User: Which surface does this minibinder cover on its target, GSK3-beta interaction protein from Diptera?

Target: MSSNLPHFDTASDSPEPLLEWQDEAAAIIKDVENHVKHIQISSKLQSSKTEIFLNLTTLEEATFCIRISTEGFQIVGQLYDTIGSNDNTAVTYETPYALLNSVSERYVQSFGNGLTAALEKLISNE

Starting binder: SEEIRKEFEKLIEELEDDFVKEIVKKIERNIGKFSLEIQIKFLKVLKEYLSSESPEDKHEALFRLLKVIEEARASQ

This is the structural model for those sequences.
């Protein structure tokens, strides 16, 4: 058994690779959901041992279909649940935050506003 | 402490991003309100931010900064 993925169904605490991708996707969604209009795992594009897909609507109302894999994060389409044909020009982002920084100025502003607000609440402590 | 405050002043002079600089200045002005543990965590994250070479790694450091802020609020 050789791979970059955890071993399946062992006595170890390692989860199955499909569950790890779902957990990874869920963690990403929780991290950014307050800074986008919509982000969810695609129910129509099948996940596998190697990939999972997200549907994203930015605060600018732009839509994207995003592939998460060991290669990183790729925009694979401009509509929900859609894989486009022109993959030769696709940029691979190392993190979901890099992707959002690239496609959504309002994501950057919203994150910054949230950070400022959290700090002001800490300092004001009333 | 005085040593932590002096370190913050040094880090602020190295910051180039106006938004991040304002955040760090606000933390420094209020550093005495936080426990020593939280003060050390703020310094660690700010050093991570400054040592990061890519915008992606800098953003991840800002996520860690947010987590320290949330931890500090929960402990009040």
């Amino acid at each position: 058994m050789s791979s970059n993925l955890p071993h399946f169904d062992t006595a170890s605490d390692s989860p199955e690779p499909l569950l790890e991708w779902q957990d990874e996707a869920a963690a990403i969604i929780k991290d950014v959901e307050n800074h986008v209009k919509h982000i969810q795992i695609s129910s129509k594009l099948q996940s596998s041992k190697t990939e999972i897909f997200l549907n994203l609507t930015t605060l600018e109302e732009a839509t994207f279909c995003i592939r998460i894999s060991t290669e990183g994060f790729q925009i694979v389409g401009q509509l929900y649940d859609t894989i486009g044909s022109n993959d030769n020009t696709a940029v691979t982002y190392e993190t979901p935050y890099a992707l959002l920084n690239s496609v959504s100025e309002r994501y950057v502003q919203s994150f910054g506003n949230g950070l400022t607000a959290a700090l002001e609440k800490l300092i004001s402590n009333e | 402490s005085e040593e932590i405050r002096k370190e913050f002043e040094k880090l602020i002079e190295e910051l180039e991003d106006d938004f991040v600089k304002e955040i760090v200045k606000k933390i420094e002005r209020n550093i005495g309100k936080f426990s020593l543990e939280i003060q050390i965590k703020f310094l660690k994250v700010l050093k991570e931010y400054l040592s990061s070479e890519s915008p992606e790694d800098k953003h991840e450091a800002l996520f860690r900064l947010l987590k320290v802020i949330e931890e500090a609020r929960a402990s009040q």

Advisor: It covers a largely hydrophobic, helical surface near the target's C-terminus. Binder helix 2 lies along target Gly112, Thr116, Leu119 and Ile123, while helix 4 runs from target Tyr97 past Phe111 and Leu115 to Leu122. All structures and outcomes here are computed, not measured.

User: Each trial alters the best binder so far, the incumbent. What does Leu66→Arg do, given that the leucine touches target Leu115?

Advisor: The modelled interface holds level, so the starting design stays. Arginine keeps that contact, reaches target Phe111, and hydrogen-bonds to target His35 and the Asp31 backbone, with no evident benefit.

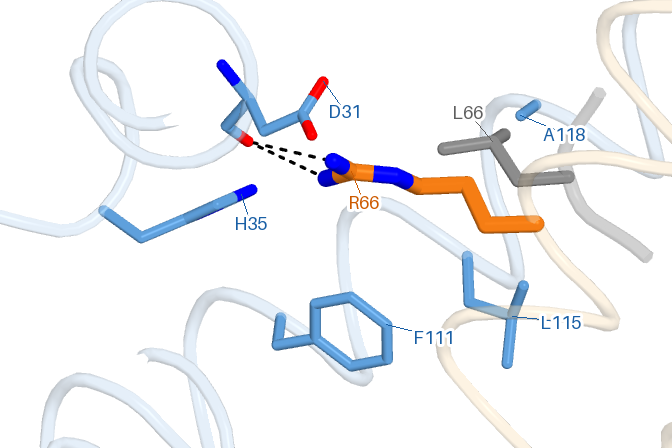
Leu66→Arg, with the old side chain gray, the new one orange, and target residues including Asp31, His35 and Leu115 blue. These views use one predicted model apiece and draw its polar contacts as dashes; a bond that most other predictions lack is treated as absent in the text.

User: What about Phe42→Leu, Glu56→Gln and Arg73→Glu together? The phenylalanine grazes target Leu122, the glutamate meets target Ala98, and the arginine lies against target Leu122 and the like-charged Lys121.

Advisor: Predicted stability is about the same, and none is kept. Binder Leu42 has no steady contact, Gln56 keeps its partner, and Glu73 forms a salt bridge with target Lys121.

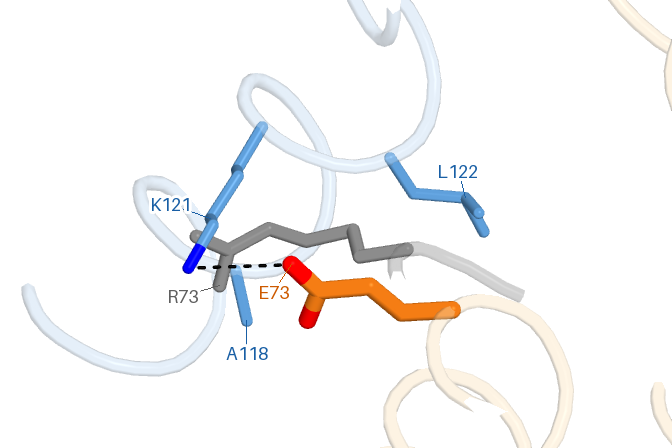
Arg73→Glu beside target Lys121 and Leu122.

User: And Arg73→Met alone, at that same contact with target Lys121 and Leu122?

Advisor: The prediction hardly moves, so arginine stays. Methionine touches both residues without the charge repulsion, suggesting that the repulsion costs little.

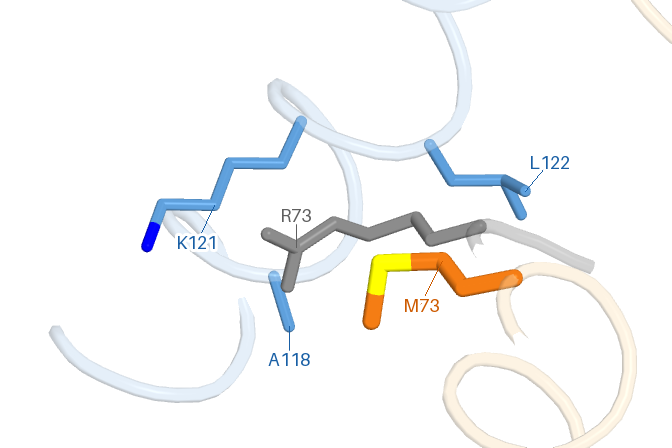
Arg73→Met beside target Lys121 and Leu122.

User: Binder Phe19 rests on target Gly112. How does Phe19→Gln fare?

Advisor: It ties with the incumbent in the model and is set aside. Glutamine keeps the contact and hydrogen-bonds to the glycine's backbone, so a ring seems unnecessary here.

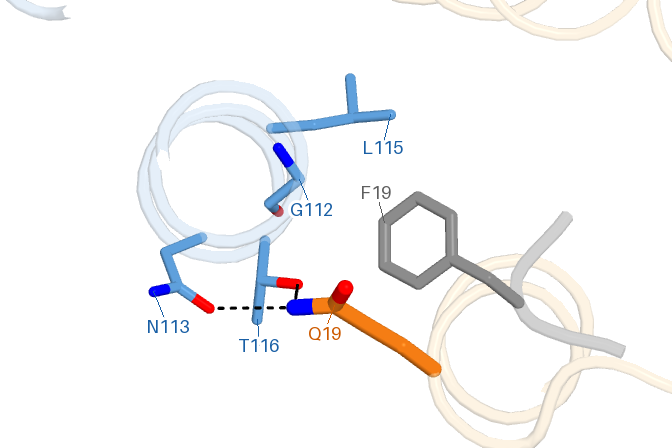
Phe19→Gln near target Gly112 and Thr116.

User: What happens with Phe63→Val, where the ring touches target Asp31, Tyr97 and Phe111?

Advisor: The change is predicted to stabilize the complex and enters the incumbent. Valine retains both aromatic partners but no longer touches target Asp31. A compact hydrophobic side chain probably fits more easily against those rings.

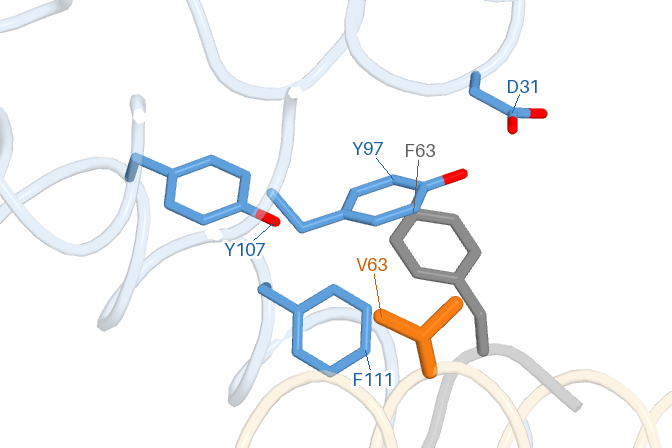
Phe63→Val among target Asp31, Tyr97 and Phe111.

User: Binder Leu62 also sits against target Phe111. What follows from Leu62→Ala?

Advisor: The modelled interface deteriorates sharply, so leucine stays. Alanine only brushes target Phe111 and Leu115, and binder Ile23 loses target Thr116. A lone methyl group likely leaves this hydrophobic patch underfilled.

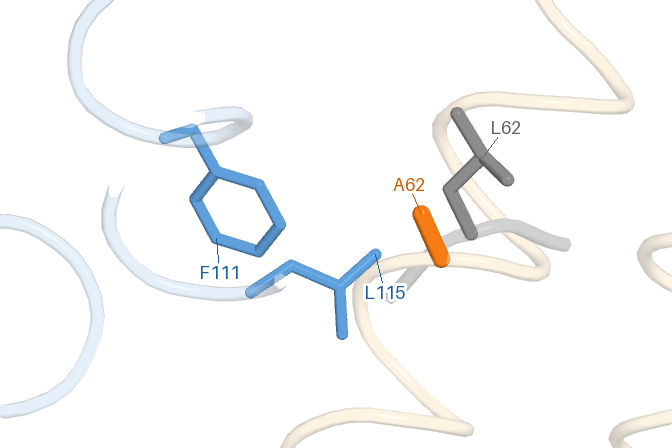
Leu62→Ala beside target Phe111 and Leu115.

User: And Leu65→Lys, where the leucine contacts target Leu115?

Advisor: This is predicted to destabilize the complex greatly and is dropped. No reliable bound arrangement emerges, so the new contacts are unknown. Burying a charge against a hydrophobic surface is a plausible cause.

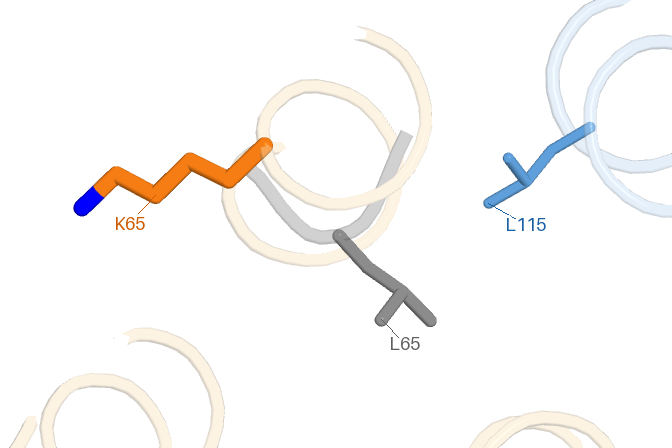
Leu65→Lys with target Leu115.

User: How does Leu62→Val do at the leucine's contact with target Phe111?

Advisor: The modelled interface deteriorates, and leucine again stays. Valine still reaches the ring, but together with the alanine result, this suggests that leucine's length fills the space better.

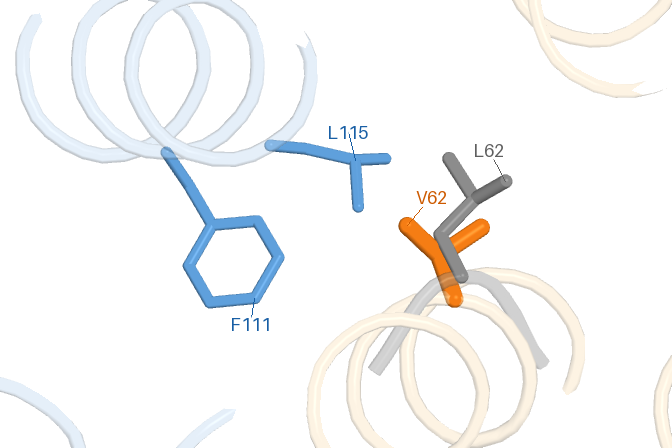
Leu62→Val beside target Phe111 and Leu115.

User: Binder Glu56, early in helix 4, touches target Ala98. What does Glu56→Tyr do?

Advisor: Predicted stability is essentially unchanged, and the incumbent stands. Tyrosine spreads across target Ala98, Asn101 and Ser102, so wider coverage alone appears insufficient.

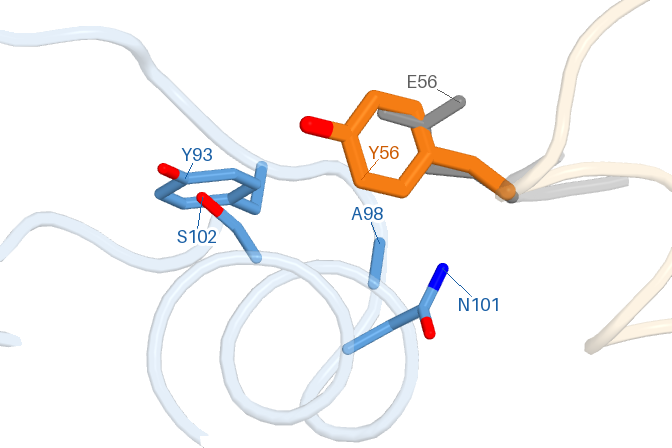
Glu56→Tyr near target Ala98, Asn101 and Ser102.

User: And Glu56→Asn, at that same contact with target Ala98?

Advisor: The modelled interface improves, and asparagine is carried forward. It keeps the contact and adds a hydrogen bond to target Asn101. That bond may matter more than removing the charge, since neither tyrosine nor the earlier combination containing glutamine helps.

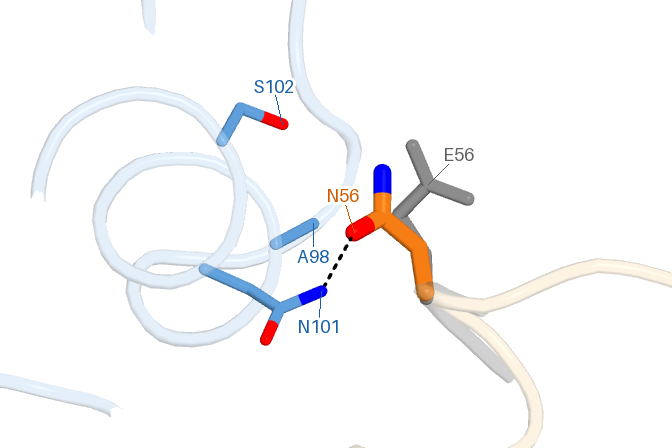
Glu56→Asn near target Ala98 and Asn101.

User: Binder Leu66 now touches target Phe111 as well as Leu115. What does Leu66→Arg do in this setting?

Advisor: It is again neutral in the prediction and is not adopted. Arginine holds both contacts and adds a salt bridge and a backbone hydrogen bond with target Asp31. The cost of partly burying its charge may offset these.

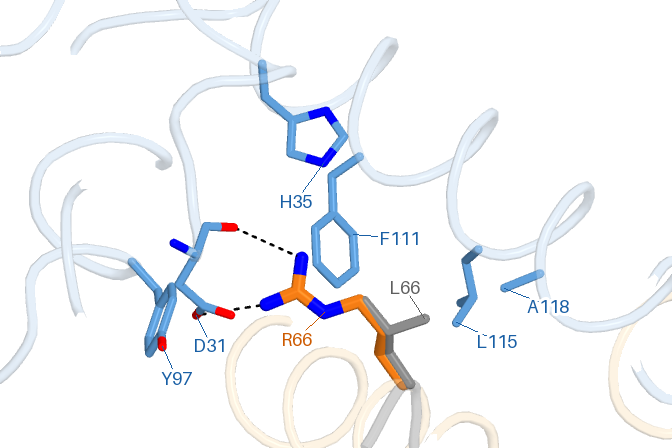
Leu66→Arg among target Asp31, Phe111 and Leu115.

User: What about Lys26→Gln, Glu60→Asp and Val63→Asp? The lysine touches target Leu119 and pairs with Glu120, the glutamate now hydrogen-bonds to target Thr95, and the valine meets target Tyr97 and Phe111.

Advisor: Together they are predicted to destabilize the complex severely, and all are discarded. The salt bridge and hydrogen bond vanish, binder Asp63 sits near the like-charged target Asp31, and both it and binder Leu66 lose target Phe111. Any of these could contribute.

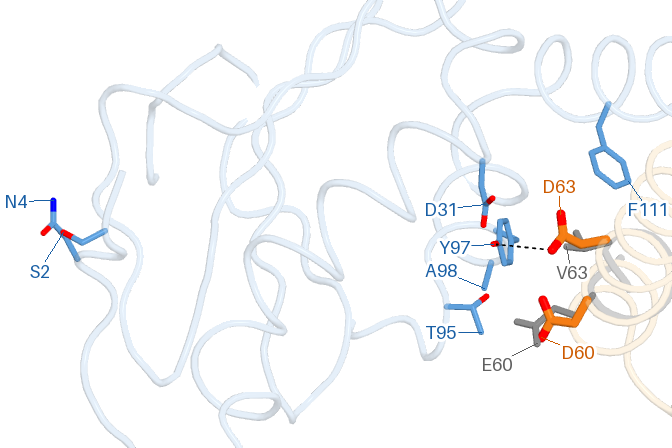
Val63→Asp and Glu60→Asp near target Asp31, Thr95, Tyr97 and Phe111.

User: How does Val63→Ile fare, where valine lies against target Tyr97 and Phe111?

Advisor: The modelled interface deteriorates, so valine remains. Isoleucine touches both rings, but binder Glu60 loses its bond to target Thr95, and binder Leu66 loses target Phe111. The extra bulk may displace neighbouring contacts.

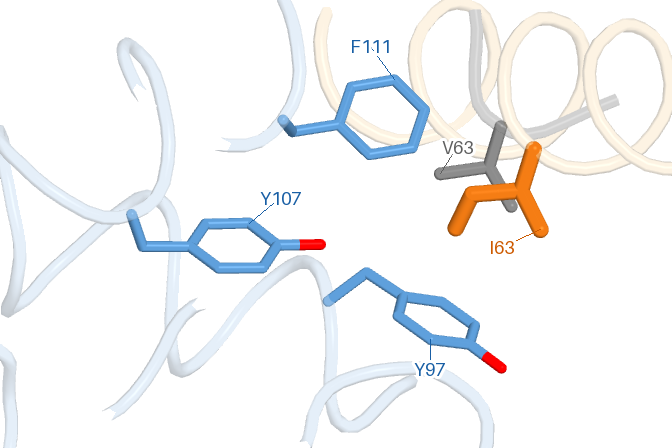
Val63→Ile beside target Tyr97 and Phe111.

User: Binder Lys33, in helix 2, hydrogen-bonds to the backbone of target Ile123. What about Lys33→Phe?

Advisor: The computed result is a tie, leaving lysine in place. Phenylalanine trades the bond for contact with target Glu126, so that bond seems replaceable.

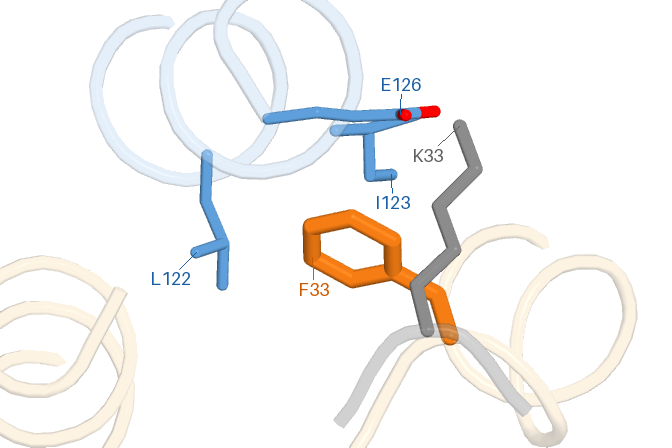
Lys33→Phe near target Ile123 and Glu126.

User: In the adjoining loop, binder Phe34 leans on target Leu122. What does Phe34→Lys do?

Advisor: It is predicted to destabilize the complex and is not kept. Lysine still touches that leucine, and binder Lys33 gains a salt bridge with target Glu126, but the ring probably makes a better hydrophobic cover.

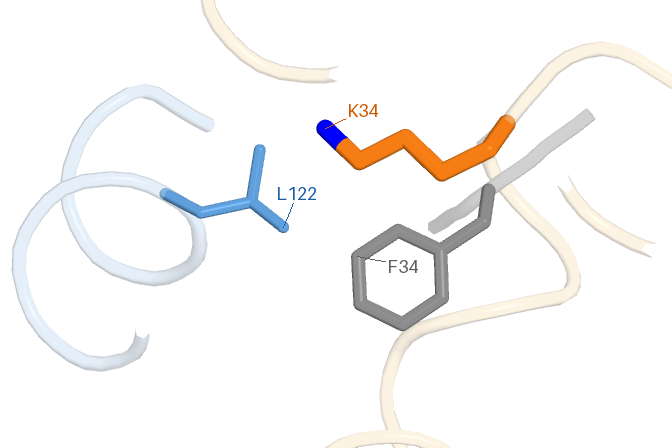
Phe34→Lys beside target Leu122.

User: And Val63→Lys, at the valine's contact with target Tyr97 and Phe111?

Advisor: The modelled interface deteriorates, and valine stays. Lysine keeps both contacts, hydrogen-bonds to the tyrosine and pairs with target Asp31. However, binder Asn56 and Glu60 lose their hydrogen bonds, and binder His59 loses target Asn101. Again, a larger residue seems to disturb its neighbours.

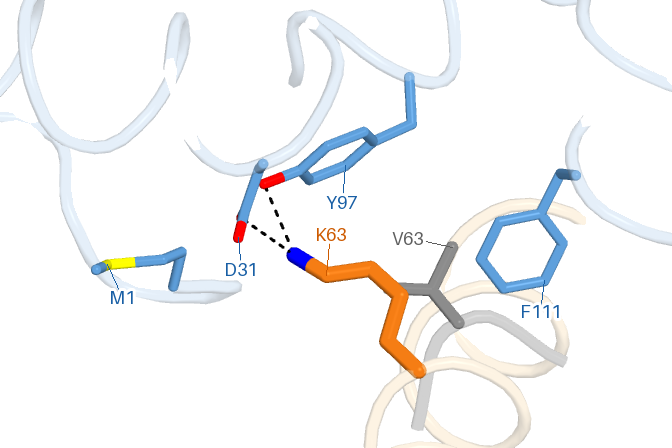
Val63→Lys among target Asp31, Tyr97 and Phe111.

User: What happens with Glu60→Lys, given the glutamate's hydrogen bond to target Thr95?

Advisor: The change is predicted to destabilize the complex strongly and is rejected. Lysine touches target Thr95 and Tyr97 without that bond. Binder Asn56 also loses its bond to target Asn101, and binder Leu66 loses target Phe111, suggesting that helix 4 sits less well.

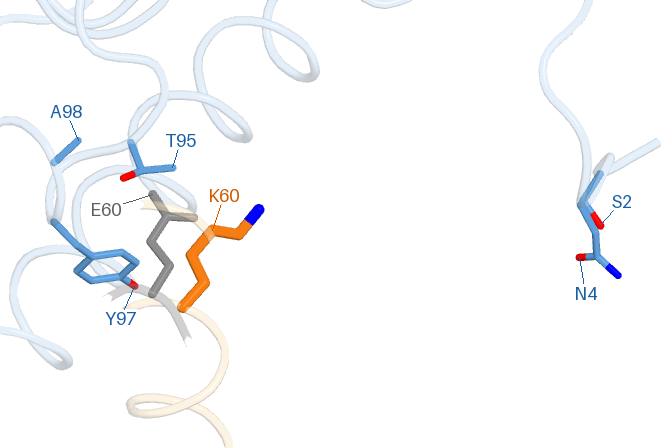
Glu60→Lys near target Thr95 and Tyr97.

User: How about Asn30→Met, Phe42→Trp and Pro55→Tyr? The asparagine contacts target Ile123, while the phenylalanine and proline only skim target Leu122 and Asn101, respectively.

Advisor: The modelled interface deteriorates greatly, so none is retained. Each new residue lies against its predecessor's partner, and methionine also reaches target Leu122, but binder Leu65 loses target Leu115. Bulk at the edges may loosen the centre, though no single change can be blamed.

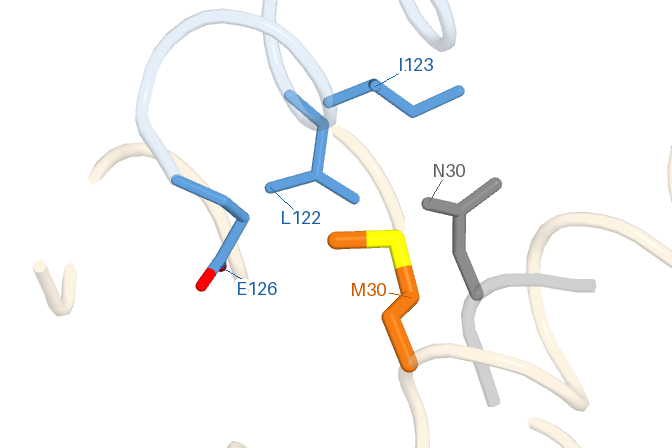
Asn30→Met near target Leu122 and Ile123.

User: And Pro55→Lys, Glu60→Leu and Arg73→Glu? The proline skims target Asn101, and the glutamate bonds to target Thr95. The arginine touches target Lys121 and Leu122 and now bonds to the Glu126 backbone.

Advisor: The set is predicted to stabilize the complex, and all three join the incumbent. Binder Lys55 rests against target Asn101, Leu60 moves onto target Tyr97, and Glu73 forms a salt bridge with target Lys121. Hydrophobic contact and charge pairing may both help, but the credit cannot be divided, and Arg73→Glu also appears in an earlier neutral combination.

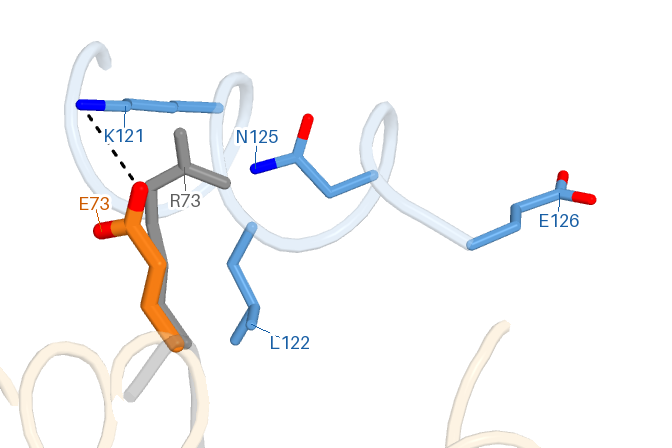
Arg73→Glu near target Lys121, Leu122 and Glu126.

User: Which design is best overall?

Advisor: The incumbent carrying Pro55→Lys, Glu56→Asn, Glu60→Leu, Phe63→Val and Arg73→Glu. Its modelled interface improves greatly on the start and is predicted with confidence.

Its sequence: SEEIRKEFEKLIEELEDDFVKEIVKKIERNIGKFSLEIQIKFLKVLKEYLSSESKNDKHLALVRLLKVIEEAEASQ

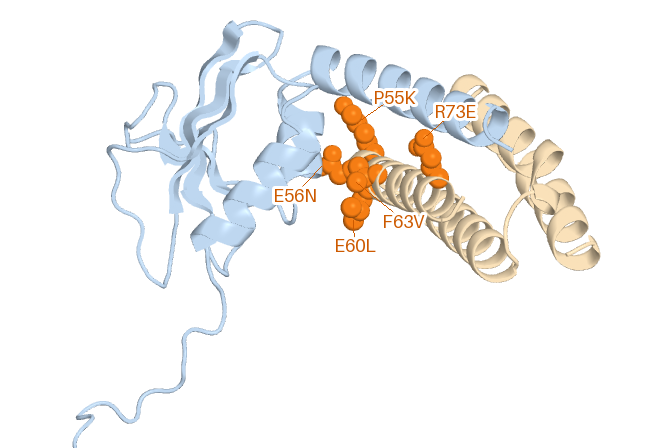
The final complex, with the target pale blue, the binder pale orange, and side chains that differ from the start as orange spheres.

User: What does this target want from a binder?

Advisor: The predictions favor a hydrophobic core of carefully matched size. On the binder, that means leucines at 62 and 65 against target Phe111 and Leu115, a compact valine at 63 against target Tyr97 and Phe111, and phenylalanine at 34 over target Leu122. Binder Ile23, Ile27 and Ile69 cover target Leu119, and binder His59 hydrogen-bonds to target Tyr107, though no trial tests these.

Around that core, they favor asparagine at 56, bonding to target Asn101, and, as a group, lysine at 55, leucine at 60 and glutamate at 73. Binder positions 19, 33 and 66 tolerate the alternatives tried.

They disfavor shortening binder residue 62, enlarging 63 beyond valine, and placing lysine at 34, 60, 63 or 65. Extra salt bridges or broader contact do not reliably improve the modelled interface, especially when existing contacts along helix 4 are lost in exchange.